Interviewer: A phenylalanine near the N terminus stands out in this site on the core-binding (CB) domain-containing protein from Puccinia coronata f. sp. avenae.

The target sequence is: MNFQQIAAFLRNGTEEQTITAPDIRVLSGWSKSTLVSYNAAVKKFVTFKKESKEGCYRLPITTRNVYEFVTWAGWGEGNKGTNNILASSLTKYLHGLKAWHTFHNADYPHATAKRVKLMLKASGQQDA

The starting design, a 93-residue minibinder, is: NPPLFDVTLEDDGGIYTFIITNRENGETYTLVFTRDTQEAALRELQNILIELKDKVSDDDFMVLVAKIFVKMGDAEFDDDIAQRLNDAYDALQ

Predicted complex (target, then binder):
């Protein structure tokens, strides 16, 4: 297990937390490359929170968090930088956020799925 | 059950102080990472992990190491030092 490469995924927020041996065994259910990909998704979300001036976070994230993250990542602020990502990459990030909630035994806001699907479709049309 | 080890990492202007405490016996390890001491501190931490690997359960050891890396990530610890520690941990597996 390479804990350095998944340190962000191991956090459930800015608050102090306890990690247990059963928690680490949950990690063994994913491949190393999958965990690294999920960790990248979490780091992207944390960057979003920092740029939104809401530096603090904890699981579960809210429906508002999901919609604002998708907006921030999909449309970016013009041509200003690395925050613009393809709809396919954004889909992968959302899978990572869901796995993040699974690892921390938190309830991901799945009710967002239908509206997010429409947002991703619109973002993909823009990317084309 | 609460974890066997408590781990704290203080960041004071680029001086990183790890404090690792065994909650059962009160044994405490203190490691100070500065630009001048990071090599010695890394070696000492590696030696502590080698010692503890043989003295505690595999579960308690694995949790200790995970907590160390979470703290390094929180502090945005030097990537080279963190990678070298991870390589040493992999070698103990």
């Amino acid at each position: 297990m390479n804990f350095q490469q998944i340190a962000a995924f191991l956090r459930n927020g800015t608050e102090e937390q306890t990690i247990t041996a059963p928690d680490i065994r949950v990690l063994s259910g994913w491949s190393k490359s999958t965990l690294v990909s999920y960790n990248a998704a979490v780091k992207k979300f944390v960057t979003f929170k920092k740029e939104s001036k809401e530096g603090c976070y904890r699981l579960p994230i809210t429906t508002r968090n999901v919609y604002e993250f998708v907006t921030w990542a999909g449309w970016g602020e013009g041509n200003k930088g690395t925050n613009n990502i393809l709809a396919s990459s954004l889909t992968k990030y959302l899978h990572g956020l869901k796995a993040w909630h699974t690892f921390h035994n938190a309830d991901y806001p799945h009710a967002t799925a239908k509206r997010v699907k429409l947002m991703l479709k619109a973002s993909g049309q823009q990317d084309a | 059950n609460p974890p066997l080890f408590d781990v704290t990492l203080e960041d004071d202007g680029g001086i990183y102080t790890f404090i690792i405490t065994n909650r059962e016996n009160g044994e405490t390890y203190t490691l100070v990472f500065t630009r001048d001491t990071q090599e010695a501190a890394l070696r000492e931490l590696q030696n502590i992990l080698i010692e503890l690997k043989d003295k505690v359960s595999d579960d308690d050891f694995m949790v200790l190491v995970a907590k160390i890396f979470v703290k390094m990530g929180d502090a945005e610890f030097d990537d080279d030092i963190a990678q070298r520690l991870n390589d040493a941990y992999d070698a103990l597996q």

How do they meet?

Designer: Nothing here rests on measurement; structures and outcomes alike are predictions. That phenylalanine, target F3, lies against V65, A66 and F69 on the binder's helix 2 and Y89 on its helix 3. Around them, binder D59, K71, D74 and E76 form salt bridges with target R25, E16, R11 and K50, respectively.

Interviewer: What does Q83Y do on the binder's helix 3?

Designer: It is predicted to weaken binding. The glutamine only grazes target Q4, and with tyrosine the binder cannot be placed reliably. So slight a contact does not explain the loss, and Q83 stays.

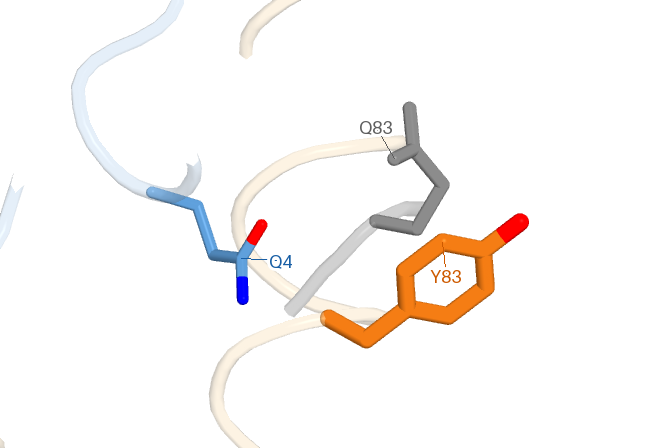
Q83Y beside target Q4, with the old side chain gray, the new one orange and target residues blue. The close-ups each come from a single predicted structure, whose polar contacts are dashed; a bond that most other predictions lack is treated as absent in the text.

Interviewer: And G73E, on helix 2?

Designer: That substitution is predicted to be neutral. Glutamate rests against target A7, which glycine hardly reaches, but binder N86 loses its packing with target Q4. The two effects may cancel, and the starting design remains the best design so far.

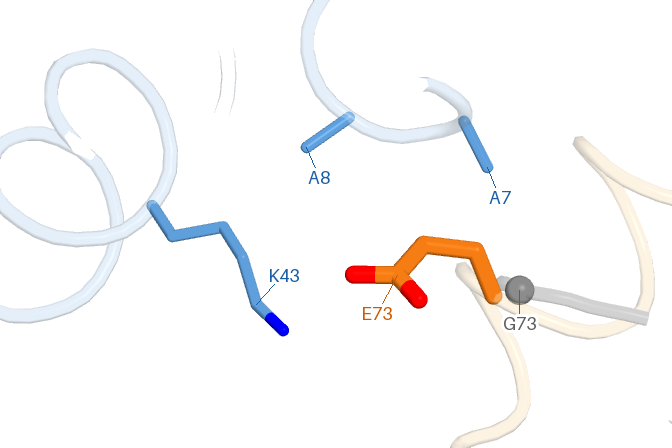
G73E with target A7, A8 and K43.

Interviewer: What about F69V, on the same helix?

Designer: Predicted affinity falls sharply. The binder's phenylalanine lies against target F3 and Q4, while the valine variant has no dependable bound arrangement. Valine is also hydrophobic, but probably too short to cover the same surface, so F69 stays.

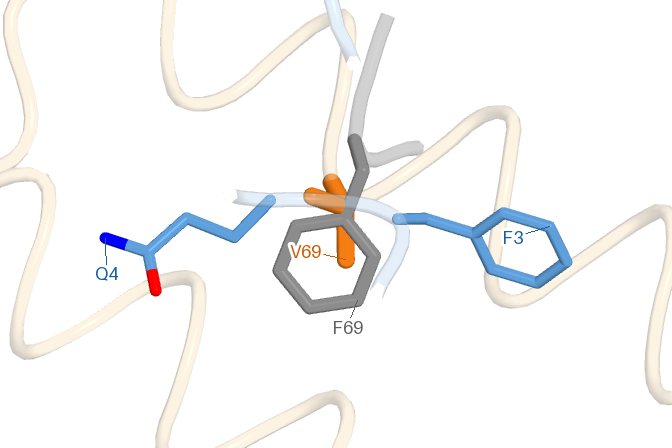
F69V laid onto the earlier design's pose, with target F3 and Q4.

Interviewer: How does A66Q fare, a helical turn away?

Designer: It is predicted to be strongly deleterious and is dropped. Alanine's methyl group sits against target F3, and glutamine leaves the complex uncertain. The likely reading is that this spot has little room for a longer side chain.

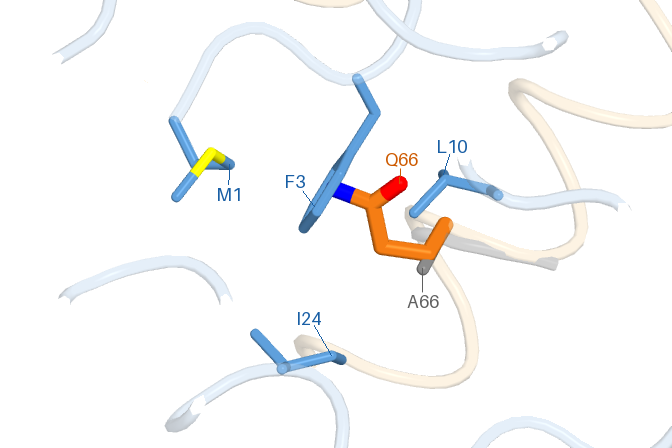
A66Q laid onto the earlier design's pose, with target M1, F3, L10 and I24.

Interviewer: What happens with P3A and V63P together?

Designer: The pair is predicted to weaken binding greatly, so neither is kept. Binder P3, in a loop, normally meets target T18, and V63 meets target T20 and A21. The variant has no trustworthy placement. Proline lacks a backbone amide hydrogen and could disrupt helix 2, though its effect cannot be separated from that of P3A.

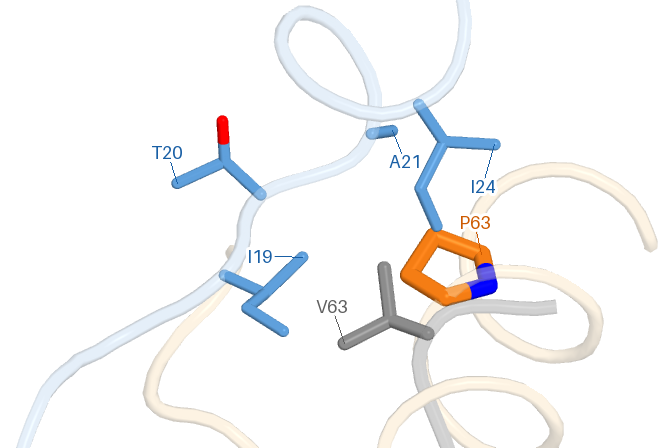
V63P laid onto the earlier design's pose, with target I19, T20, A21 and I24.

Interviewer: And D59S with A82K?

Designer: Predicted affinity falls, and both are discarded. Binder D59, on helix 2, touches target A21 and pairs with R25, while A82, on helix 3, rests against target Q4. The new contacts are uncertain. Serine cannot form a salt bridge and lysine adds bulk and charge, so either might be responsible.

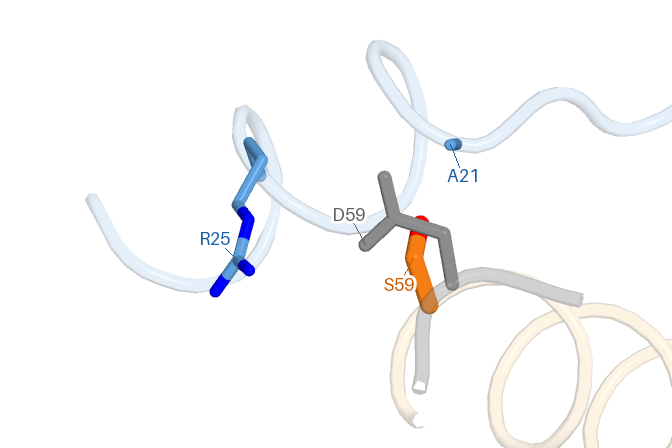
D59S with target A21 and R25.

Interviewer: What does N86Q do on helix 3?

Designer: It is predicted to strengthen binding greatly. Asparagine hydrogen-bonds to target N2 and lies against Q4. Glutamine packs against both and hydrogen-bonds to the backbone of target M1, F3 and Q4. Its extra methylene apparently brings the same amide group within reach of the main chain at the start of the target's helix. This becomes the best design so far, and N86Q is carried forward.

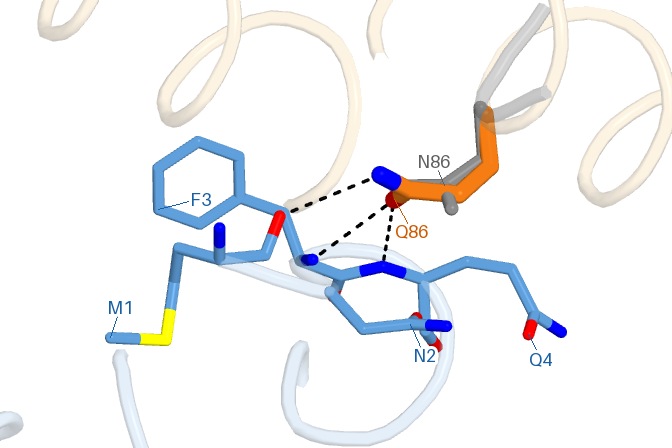
N86Q with target M1, N2, F3 and Q4.

Interviewer: On that background, what about A66L?

Designer: Predicted affinity drops steeply. Alanine's contact with target F3 gives way to a complex that cannot be modelled with confidence. Since nonpolar leucine and polar glutamine both fare badly, size looks like the problem, and A66 stays.

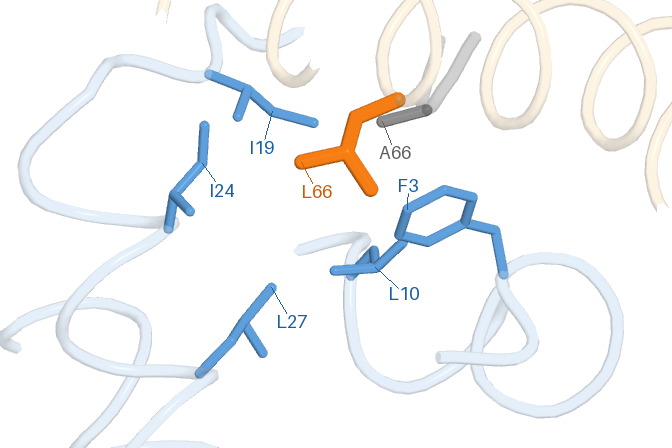
A66L with target F3, L10, I19, I24 and L27.

Interviewer: How does A82M fare?

Designer: It is predicted to be deleterious and is not kept. Alanine and methionine both lie against target Q4, so the longer chain finds no new partner, but the contacts do not show why it does worse.

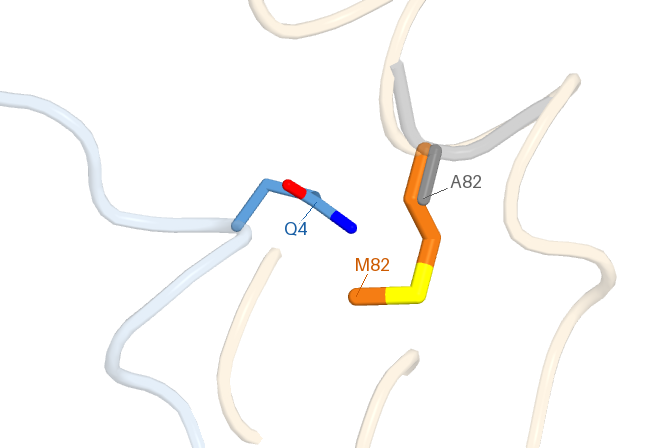
A82M with target Q4.

Interviewer: And M62S, on helix 2?

Designer: This one is predicted to weaken binding. In the best design so far, the methionine spans target F3, A21 and I24, whereas serine only brushes F3. A small polar group probably leaves that hydrophobic patch poorly covered, and serine is not adopted.

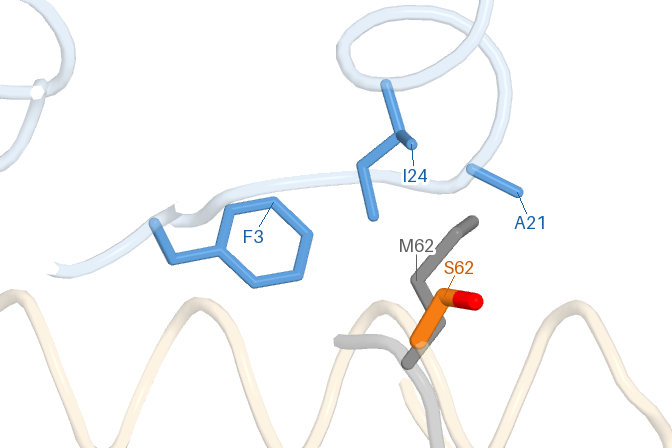
M62S with target F3, A21 and I24.

Interviewer: What if M62V comes with A82M?

Designer: Predicted affinity falls, and the pair is set aside. Valine retains target F3 and I24 but loses A21, while binder M82 only skims target Q4 and A7. A82M is unfavorable alone, so the valine need not be at fault.

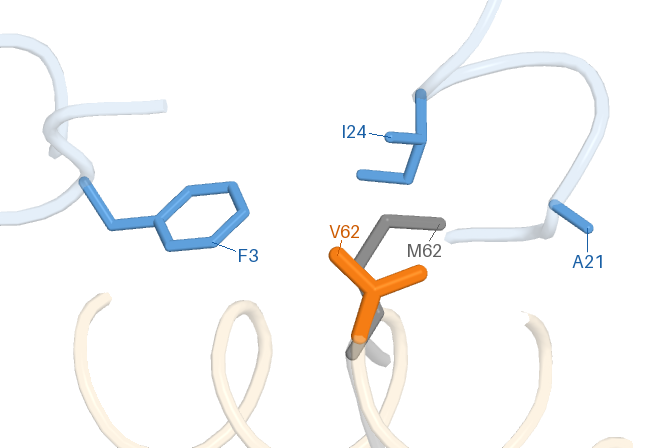
M62V with target F3, A21 and I24.

Interviewer: How do A66F and F69N do together?

Designer: They are predicted to weaken binding greatly, and both are dropped. Binder A66 and F69 share target F3, with F69 also covering Q4, and the variant cannot be positioned with any certainty. A ring at 66 may crowd the site while asparagine at 69 removes aromatic packing. That fits the earlier variants at both positions, though each one's share is unknown.

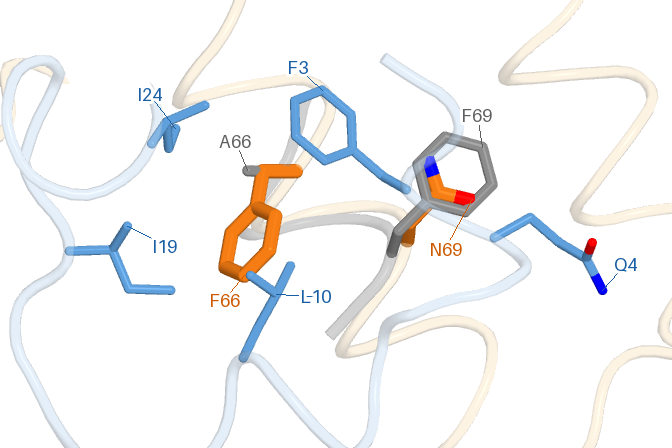
A66F and F69N laid onto the earlier design's pose, with target F3, Q4, L10, I19 and I24.

Interviewer: What about M62F with D90E?

Designer: Together they are predicted to be strongly deleterious, and neither is kept. Phenylalanine makes only glancing contact with target F3 and I24, where methionine packs well. On helix 3, position 90 trades a faint touch of target M1 for one of N2, and binder V70 also loses target R11. The rigid ring may fit the patch poorly, but neither substitution is isolated.

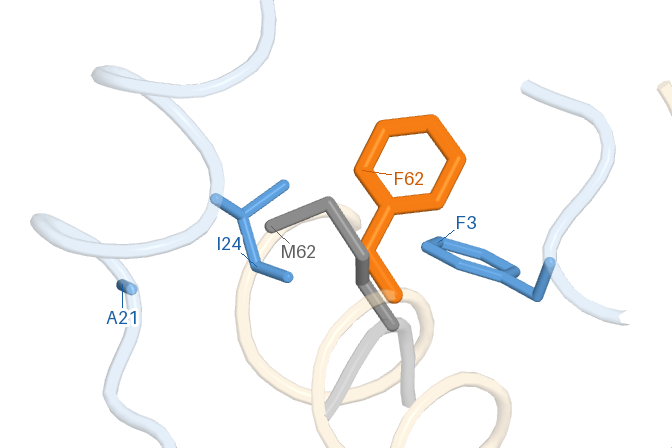
M62F with target F3, A21 and I24.

Interviewer: And M62V with D74M, both on helix 2?

Designer: Predicted affinity rises. Valine again holds target F3 and I24 without A21, and methionine at 74 packs against target R11 in place of aspartate's salt bridge. Binder K67 gains target I19, while binder A82 loses target Q4. Arginine's long side chain may suit a nonpolar neighbor, though neither substitution can be credited alone. Both are carried forward in what is now the best design so far.

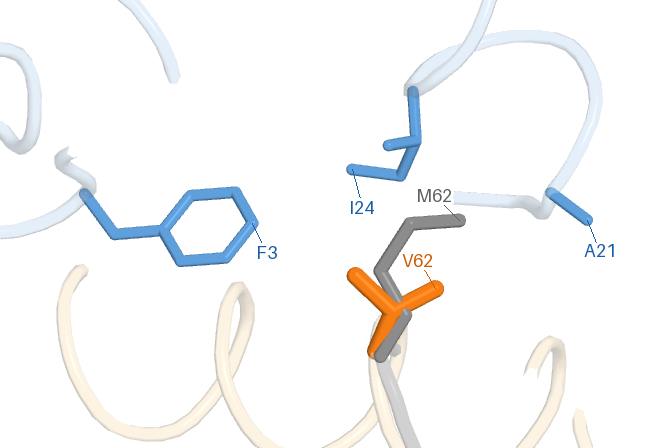
M62V with target F3, A21 and I24.

Interviewer: From there, what do K67Q and G73E do?

Designer: The pair is predicted to be neutral, so neither is adopted. On helix 2, glutamine only grazes target I19, where lysine packs, while glutamate reaches target A7 and A8, where glycine has no lasting contact. Binder V70 gains target I19 and loses R11. These gains and losses may roughly balance.

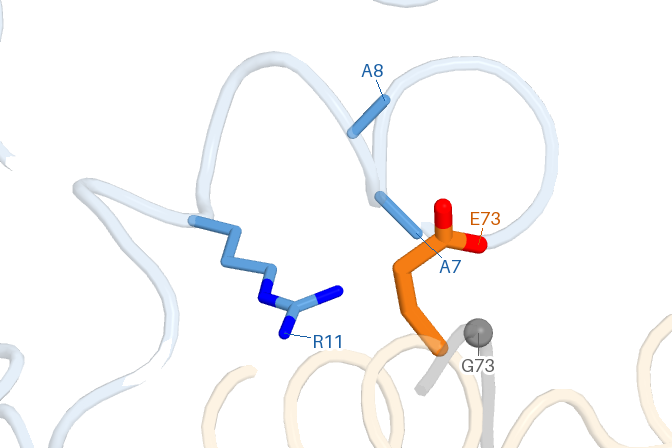
G73E with target A7, A8 and R11.

Interviewer: What happens with L9M and D59G?

Designer: Predicted affinity falls sharply, and both are discarded. Binder position 9, on strand 1, has no consistent target partner with either residue. Glycine at 59 gives up both target A21 and the salt bridge to R25, and may loosen helix 2. It is the likelier cause, although L9M could disturb the binder's own fold.

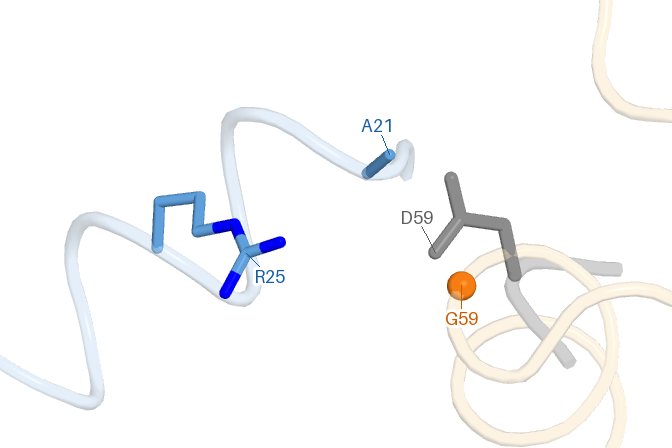
D59G with target A21 and R25.

Interviewer: Which design is best overall?

Designer: The one carrying M62V, D74M and N86Q. It is predicted to bind far more strongly than the start, and its interface is modelled with confidence.

Its sequence is: NPPLFDVTLEDDGGIYTFIITNRENGETYTLVFTRDTQEAALRELQNILIELKDKVSDDDFVVLVAKIFVKMGMAEFDDDIAQRLQDAYDALQ

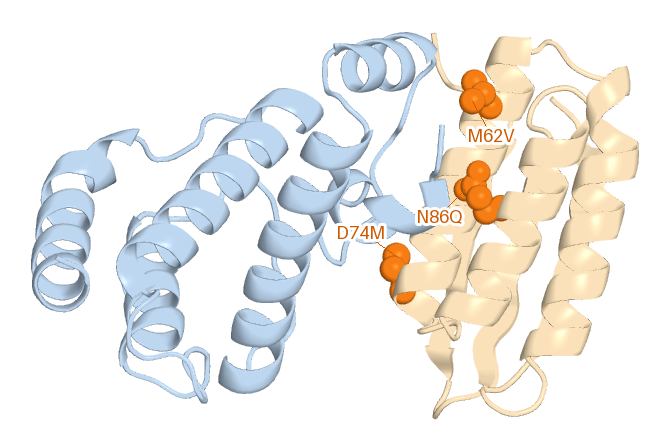
The final complex, target pale blue and binder pale orange, with the side chains from M62V, D74M and N86Q as orange spheres.

Interviewer: What does this target want from a binder?

Designer: The predictions favor a close hydrophobic fit around target F3: a small alanine at binder position 66, a phenylalanine at 69, and methionine or valine at 62, with V65 and Y89 alongside. The clearest single gain is glutamine at 86, long enough to hydrogen-bond to the target's N-terminal backbone. Farther out, they favor keeping aspartate at 59 opposite target R25, and methionine at 74 against target R11, at least together with V62.

They disfavor larger side chains at binder positions 66 and 82, smaller ones at 69, serine at 62 and tyrosine at 83. Phenylalanine at 62, proline at 63 and loss of the charge at 59 also look worth avoiding, though that evidence comes only from paired substitutions.